Mutations in a nanobody designed against GfV-B65-ORF1

Target, GfV-B65-ORF1 from Ichnoviriform: MIICLSLFFRSSIATMSGHLGGSEWVDKLVADIIACDNELQAYTQLEKIGTDEKIKMATIRAKKEMLIVELRRAVRFWSVVPAYIKDIILSSTM

Starting nanobody (VHH), numbered sequentially along the chain: QVQLQESGGGLVMTGGSLRLSCAVSGRTSSIYAMAWFRQAPGKEREFVSGMFLDDGATYSADSVKDRFTISRDKTKNTVYLQMNSLKPEDTAVYYCAADSSQLAININDESYYNYWGQGTQVTVSS

Predicted starting complex, target first:
């Protein structure tokens, strides 16, 4: 298994790396964070959560945390940051 | 529990230079972002320049970006504002501010900063 934290963004970040900055990059980051939340919520619907599911959920949470780091960096110099983006960022650091 | 003390202000001629210092004491390891703001008489306080301390990234307002530089000396717990090519419109009280709560998302929003110095006067004469 490839070390996920150093490479866990290889598919998502690689797709976005050719278009760094701007509102399209931020929109993609937000969409990917929402997708992580949807995947995690799908696991809460299972009757049983075994060791394999717990590992996958932890991987998704680690991916989400890295996406939030990138989102913070993408908006840190914006004049105005929309409230929904602030909510996403602050819920992860508070 | 964080204290900020500005220094380095004074009177300078148009075209001159000053370096402001912001000495930081107390629980300095908790600081996420620092910034300089200024307020001219009769005007609202405005952002000048800021730094995120986790990676050292900086940003300056367009009106000063070619003339002012923010920097940090970690060994002295001091943040600086180097001001070059000063103009009369730069006359203001300059404030150092710090965010110790990781609330700063965009560097220029003064509402994120929970610690403030008392300010130092900069006067640029023609």
């Amino acid at each position: 298994m490839i070390i996920c934290l150093s490479l866990f963004f290889r598919s998502s970040i690689a797709t976005m790396s050719g278009h760094l900055g701007g509102s399209e990059w931020v929109d993609k980051l937000v969409a990917d964070i929402i997708a992580c939340d949807n995947e995690l919520q799908a696991y809460t619907q299972l009757e049983k959560i075994g060791t394999d599911e717990k590992i996958k959920m932890a991987t998704i949470r680690a991916k989400k945390e890295m996406l939030i780091v990138e989102l913070r960096r993408a908006v840190r110099f914006w004049s105005v940051v929309p409230a929904y983006i602030k909510d996403i960022i602050l819920s992860s650091t508070m | 529990q964080v204290q900020l003390q500005e220094s380095g202000g004074g009177l300078v001629m148009t075209g001159g230079s000053l370096r402001l210092s912001c000495a930081v004491s107390g629980r300095t390891s908790s600081i996420y972002a620092m910034a300089w703001f200024r307020q001219a008489p009769g005007k609202e306080r405005e952002f000048v320049s800021g730094m995120f301390l986790d990676d050292g990234a900086t940003y300056s307002a367009d009106s000063v970006k070619d003339r002012f530089t923010i920097s940090r000396d970690k060994t002295k717990n001091t943040v600086y504002l180097q001001m070059n090519s000063l103009k009369p419109e730069d006359t203001a009280v300059y404030y150092c501010a710090a965010d110790s709560s990781q609330l700063a998302i965009n560097i220029n929003d003064e509402s994120y900063y929970n610690y403030w110095g008392q300010g130092t006067q900069v006067t640029v004469s023609s």

All structures and outcomes were computed rather than measured, with each effect derived by comparing predicted interfaces.

Trial 1. With A57L and Y59R in the binder's CDR2, predicted binding strength seemed level with the baseline, the best design so far and here the starting sequence. A57 had only grazed target R76 and F77, whereas the longer leucine rested against F77. R59 lay against that ring as the tyrosine had, and binder Y32 gained a hydrogen bond to R76. The new contacts brought no net benefit, and neither mutation was kept.

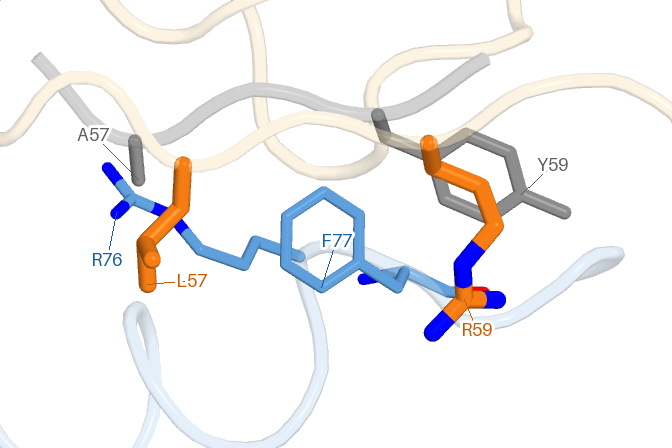
A57L and Y59R beside target R76 and F77, with old side chains gray, new ones orange and target residues blue. These views use one predicted model apiece and draw its polar contacts as dashes; the text counts only contacts that most of the models share.

Trial 2. The modelled interaction of the I105K variant lost much of its strength against the baseline. I105, in CDR3, had nestled among target V81, I89, L90 and K86, and the variant could not be docked reliably. Lysine probably suited this site poorly because it brought a positive charge into largely nonpolar surroundings, next to another lysine.

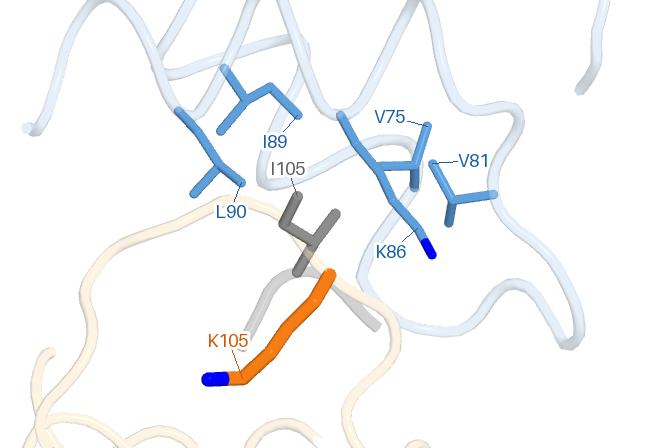
I105K laid onto the earlier design's pose, with target V75, V81, K86, I89 and L90.

Trial 3. Once N108L was made in CDR3, the binder was predicted to grip the target more loosely than the baseline did. N108 had made only marginal contact with target W78 and S79, yet the leucine variant's placement was uncertain. The old contacts did not explain the loss, although a polar side chain may matter beside this target loop.

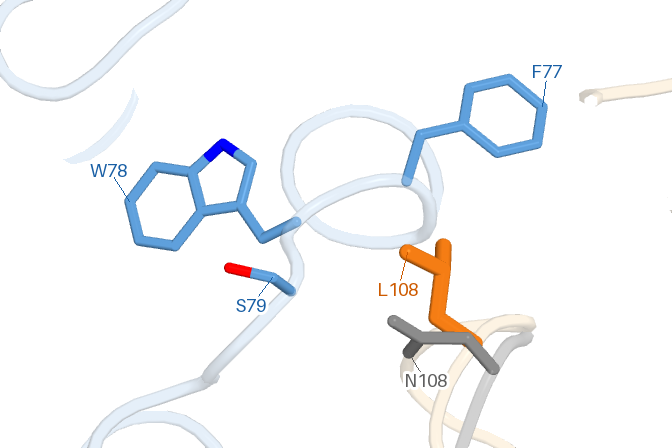
N108L near target F77, W78 and S79.

Trial 4. Together, I107H and Y112S in CDR3 left the binder holding the target less tightly in the prediction. I107 had formed a backbone-to-backbone hydrogen bond with target R76 and leaned on F77, while Y112 had hydrogen-bonded to K86. The variant gave no dependable pose. Histidine is more polar than isoleucine and serine reaches less far than tyrosine, so either could have been responsible.

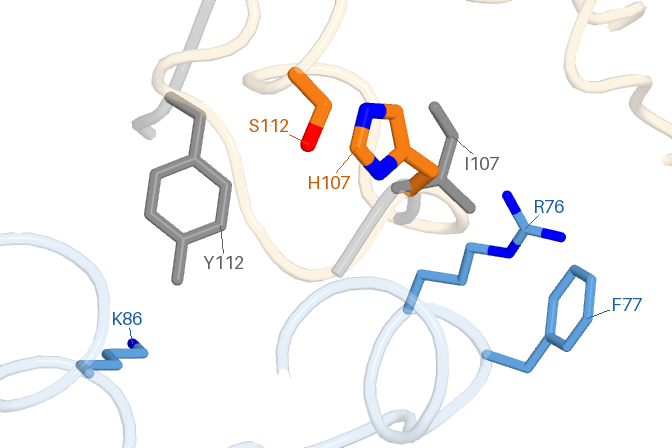
I107H and Y112S with target R76, F77 and K86.

Trial 5. Given D54Q in CDR2, the variant was expected to roughly equal the baseline in binding the target. D54 had formed a salt bridge with target R76, and the neutral glutamine made no consistent contact in its place. The bridge therefore appeared dispensable, perhaps because binder D55 also paired with that arginine. The mutation was not adopted.

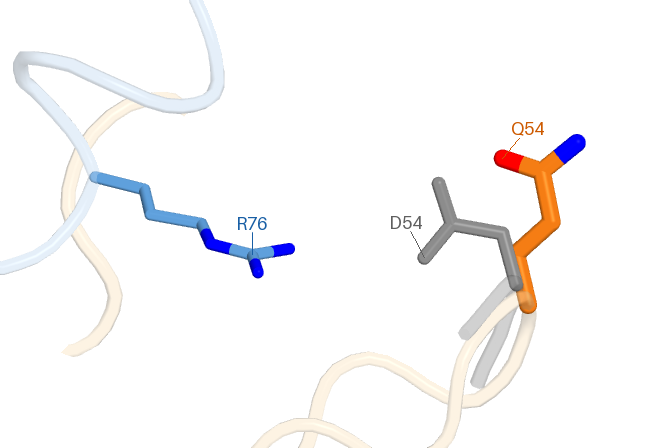
D54Q beside target R76.

Trial 6. Compared with the baseline, N106L in CDR3 gave far weaker predicted binding. N106 had hydrogen-bonded to the backbone of target W78 and S79 while lying against V81, and no trustworthy pose emerged without it. Leucine is close to asparagine in size but cannot form side-chain hydrogen bonds, which suggested that the amide helped anchor the binder to this loop.

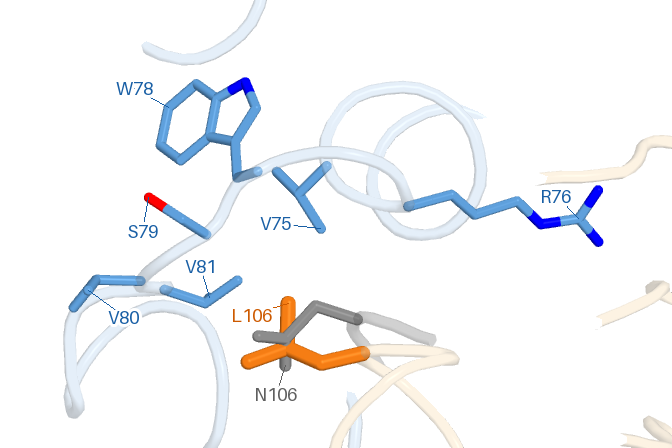
N106L with target V75, R76, W78, S79, V80 and V81.

Trial 7. With D55E in CDR2 and N106G in CDR3, computed binding strength fell far below the baseline. The variant's position on the target was unresolved. Glutamate kept the charge of D55, which had formed a salt bridge with target R76, but lengthened the side chain. Glycine removed the group that had bonded to W78 and S79. That loss was a plausible cause given trial 6, but D55E was never tested alone.

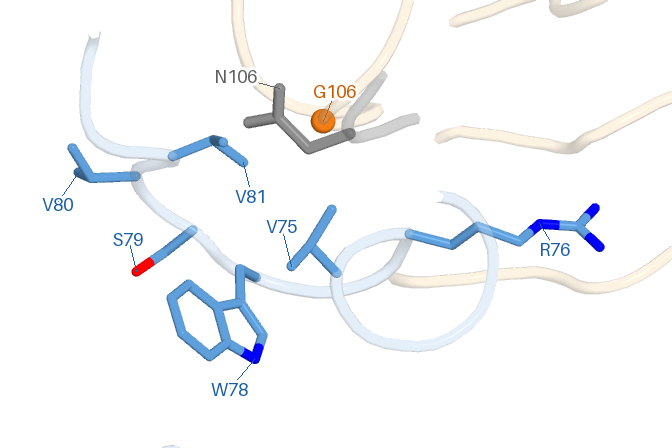
N106G with target V75, R76, W78, S79, V80 and V81.

Trial 8. The variant carrying Q102G and N106T, both in CDR3, lost predicted strength against the baseline. It could not be placed with confidence. Q102 had bonded to target R72 through its backbone, which glycine retains, though with more flexibility. Threonine is polar, but its short, branched side chain may not have reached the W78 and S79 backbone as asparagine did. The two effects could not be separated.

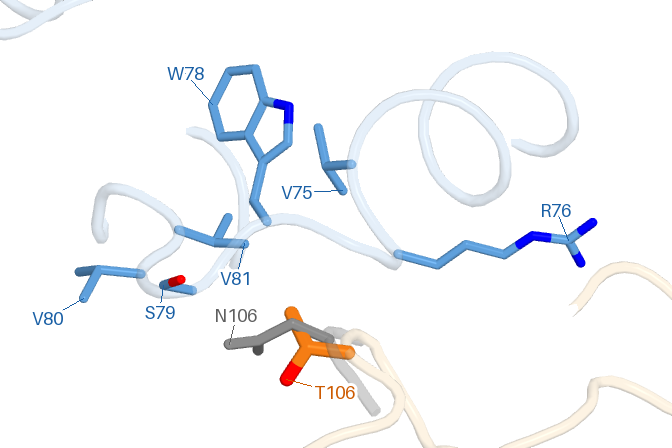
N106T with target V75, R76, W78, S79, V80 and V81.

Trial 9. After N108D, the binder was expected to grip the target more loosely than the baseline did. The light contact of N108 with target W78 and S79 gave way to an uncertain pose. Aspartate has nearly the shape of asparagine, but is charged and cannot donate a side-chain hydrogen bond. Leucine cannot donate one either, so a neutral amide may have been what this position preferred.

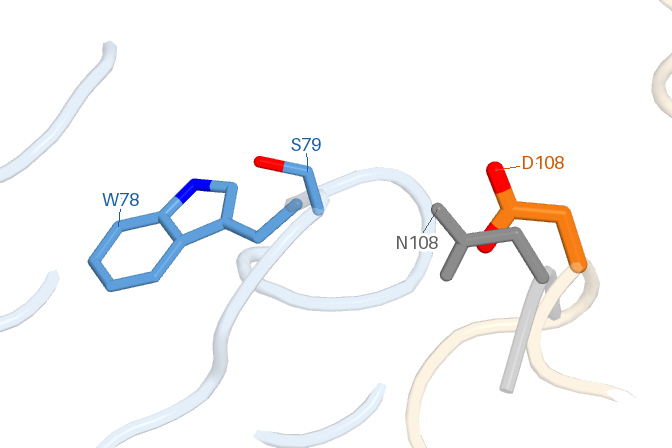
N108D near target W78 and S79.

Trial 10. According to the prediction, D54N left the binder holding the target about as tightly as before. Removing the charge again abolished the salt bridge with target R76, and asparagine found no lasting contact. This agreed with trial 5 in suggesting that the bridge contributed little. The baseline kept D54.

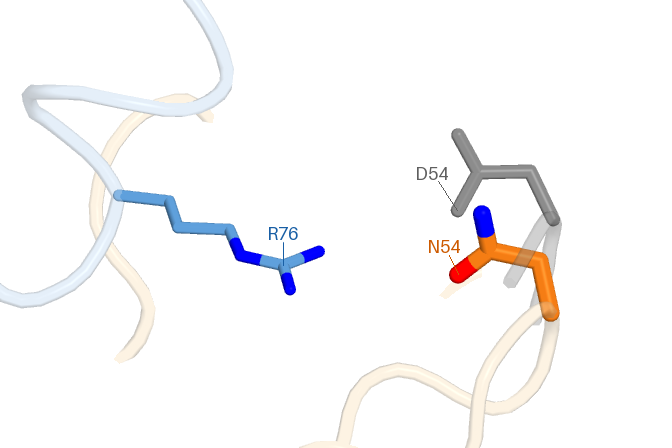
D54N beside target R76.

Trial 11. Given I105P, the variant was expected to fall far short of the baseline. No reliable pose replaced the fit of I105 against target V81, K86, I89 and L90. Proline is nonpolar, but it restricts the backbone and lacks a projecting, branched side chain. It may have distorted CDR3 or left the hydrophobic site poorly filled.

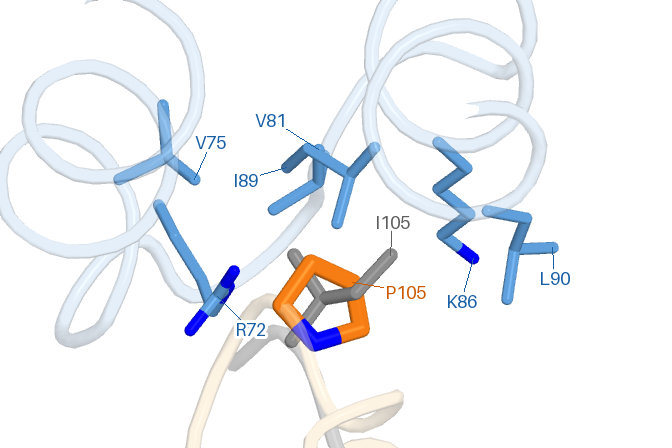
I105P with target R72, V75, V81, K86, I89 and L90.

Trial 12. N108Q and the baseline were about equivalent in predicted binding. Where asparagine had scarcely reached the target, the longer glutamine hydrogen-bonded to the backbone of F77 and lay against S79. Elsewhere, binder N106 gained contact with target R76, and D54 lost its salt bridge to it. Tolerance of glutamine fitted a preference for an amide here, but it offered no advantage and was not kept.

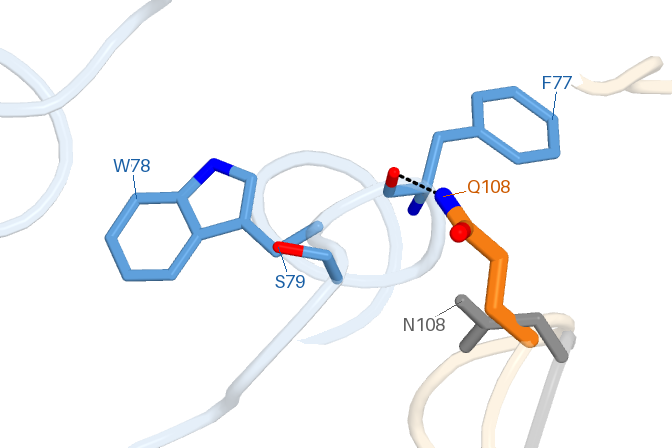
N108Q with target F77, W78 and S79.

Trial 13. With Q102Y, predicted binding strength rose above the baseline. Tyrosine preserved the backbone hydrogen bond to target R72 and also settled against that residue. An aromatic ring offers a broad surface for an arginine side chain, which probably contributed to the gain. Binder Y32 also acquired a hydrogen bond to target R76, and D54 a salt bridge with R73. This variant became the baseline.

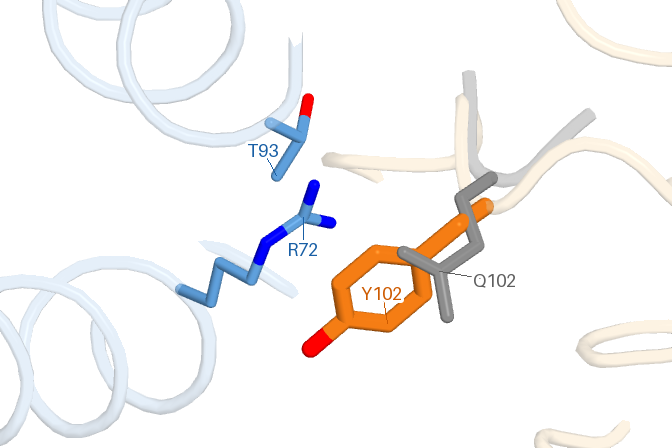
Q102Y with target R72 and T93.

Trial 14. The modelled interaction of the F52Q variant was much weaker than that of the new baseline. F52, in CDR2, had pressed against target R76, and the glutamine variant had no well-defined pose. A flexible polar side chain presumably could not replace the flat ring as a support for the arginine.

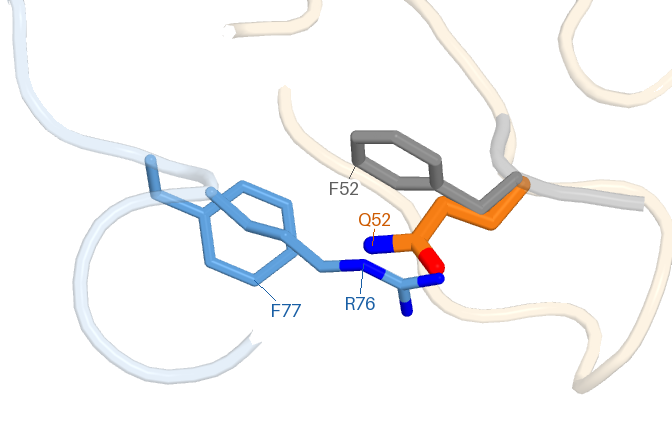
F52Q laid onto the earlier design's pose, with target R76 and F77.

Trial 15. Once A57Y was made, the binder was predicted to grip the target far more loosely than the baseline did. A57 had sat just within reach of target R76 and F77, and the variant could not be positioned reliably. Leucine had been accommodated here alongside Y59R in trial 1, so the larger, rigid tyrosine may have exceeded the available space.

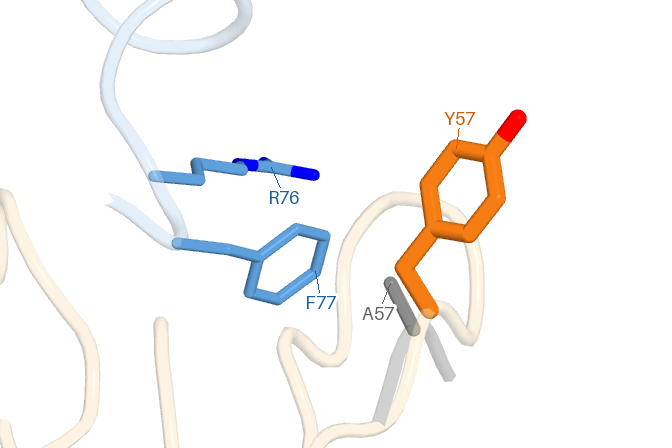
A57Y beside target R76 and F77.

Trial 16. In the prediction, I105D left the binder holding the target much less tightly. The contacts of I105 with target V81, K86, I89 and L90 gave way to no credible pose. Although K86 offered a possible partner for aspartate, burying a carboxylate among the other residues was probably too costly. Both signs of charge had now fared badly here.

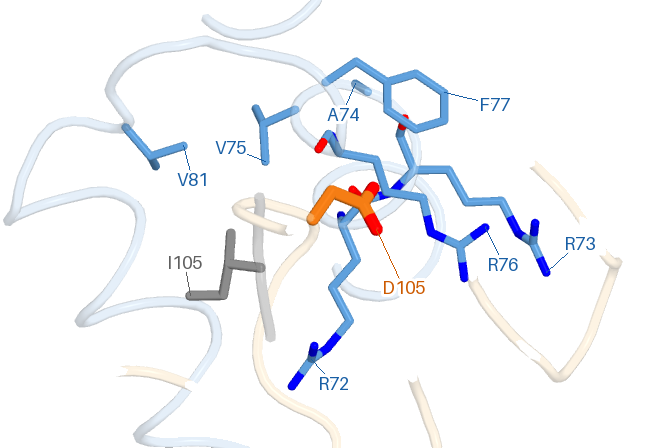
I105D laid onto the earlier design's pose, with target R72, V75, R76, F77 and V81.

Trial 17. Given Y102G and I107L, the variant was expected to fall short of the baseline. G102 kept the backbone hydrogen bond to target R72 but lost the ring's contact with it. L107 no longer engaged the target steadily, giving up the backbone bond to R76. The binder also lost the links from Y32 to R76, D54 to R73 and A104 to R72. This spread suggested a general loosening, which could not be assigned to either mutation alone.

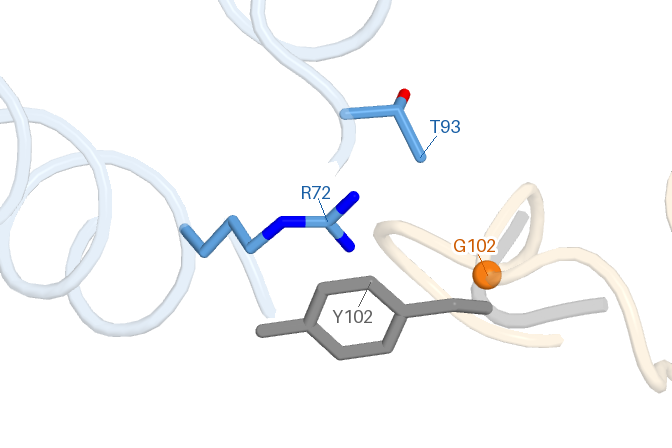
Y102G with target R72 and T93.

Trial 18. Against the baseline, T58S in CDR2 combined with I105V in CDR3 gave stronger predicted binding. S58 only brushed target F77, as threonine had. V105 kept the contacts with V81, K86, I89 and L90, consistent with a site suited to branched, nonpolar side chains. Binder N106 gained contact with R76, while the links from Y32 to R76 and D54 to R73 disappeared. The smaller valine may have let CDR3 seat differently, but neither mutation was isolated. Both were carried forward.

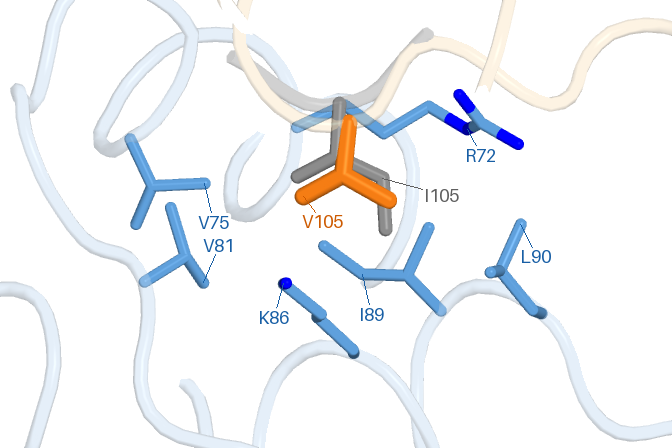
I105V with target R72, V75, V81, K86, I89 and L90.

Trial 19. With Y59E in CDR2, predicted binding strength exceeded the baseline. Glutamate lay against target F77 just as tyrosine had, so the contacts did not explain the gain. A negative charge may have complemented the nearby arginine-rich helix, although E59 formed no salt bridge and the opposite charge, paired with A57L in trial 1, had shown no net cost. The mutation was kept.

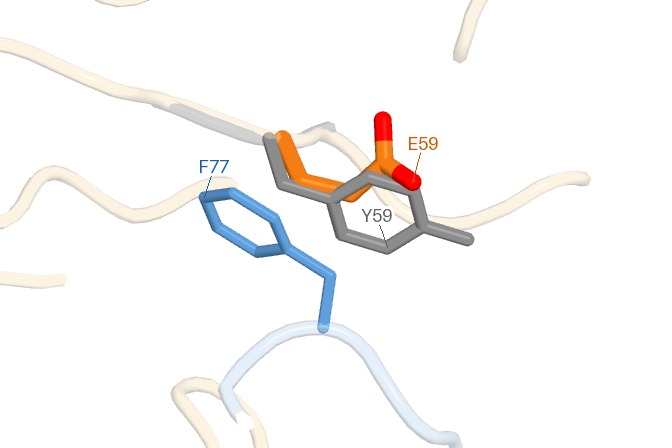
Y59E beside target F77.

The best design came from trial 19 and carried T58S, Y59E, Q102Y and I105V. It was predicted to bind far better than the starting nanobody, with moderate confidence in the modelled interface.

Final sequence: QVQLQESGGGLVMTGGSLRLSCAVSGRTSSIYAMAWFRQAPGKEREFVSGMFLDDGASESADSVKDRFTISRDKTKNTVYLQMNSLKPEDTAVYYCAADSSYLAVNINDESYYNYWGQGTQVTVSS

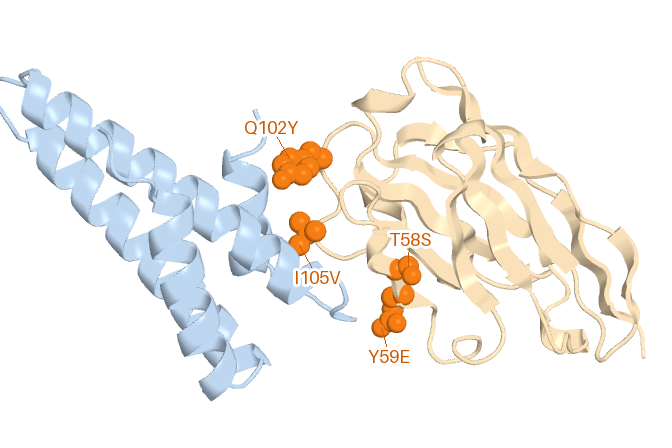
The whole final complex, with the target pale blue, the binder pale orange and side chains that differ from the start as orange spheres.

Overall, the predictions favored a binder that covered the target's hydrophobic site and bonded to the backbone of the adjoining loop. Binder position 105 needed a branched, nonpolar residue, valine or isoleucine, against target V81, K86, I89 and L90. Position 106 favored asparagine for its bonds to W78 and S79, and position 108 a neutral amide. Aromatic rings suited the target's arginines, with F52 against R76 and F77, and Y102 against R72 and T93.

Glutamate was preferred to tyrosine at binder position 59, while D54 was replaceable. The final model also held backbone bonds from A104 to target R72 and from I107 to R76, and salt bridges from D55 to R76 and D109 to K86, though none was tested in isolation. The predictions argued against charge or proline at binder position 105, loss of the amide at 106 or 108, glutamine in place of the ring at 52, and a residue as bulky as tyrosine at 57.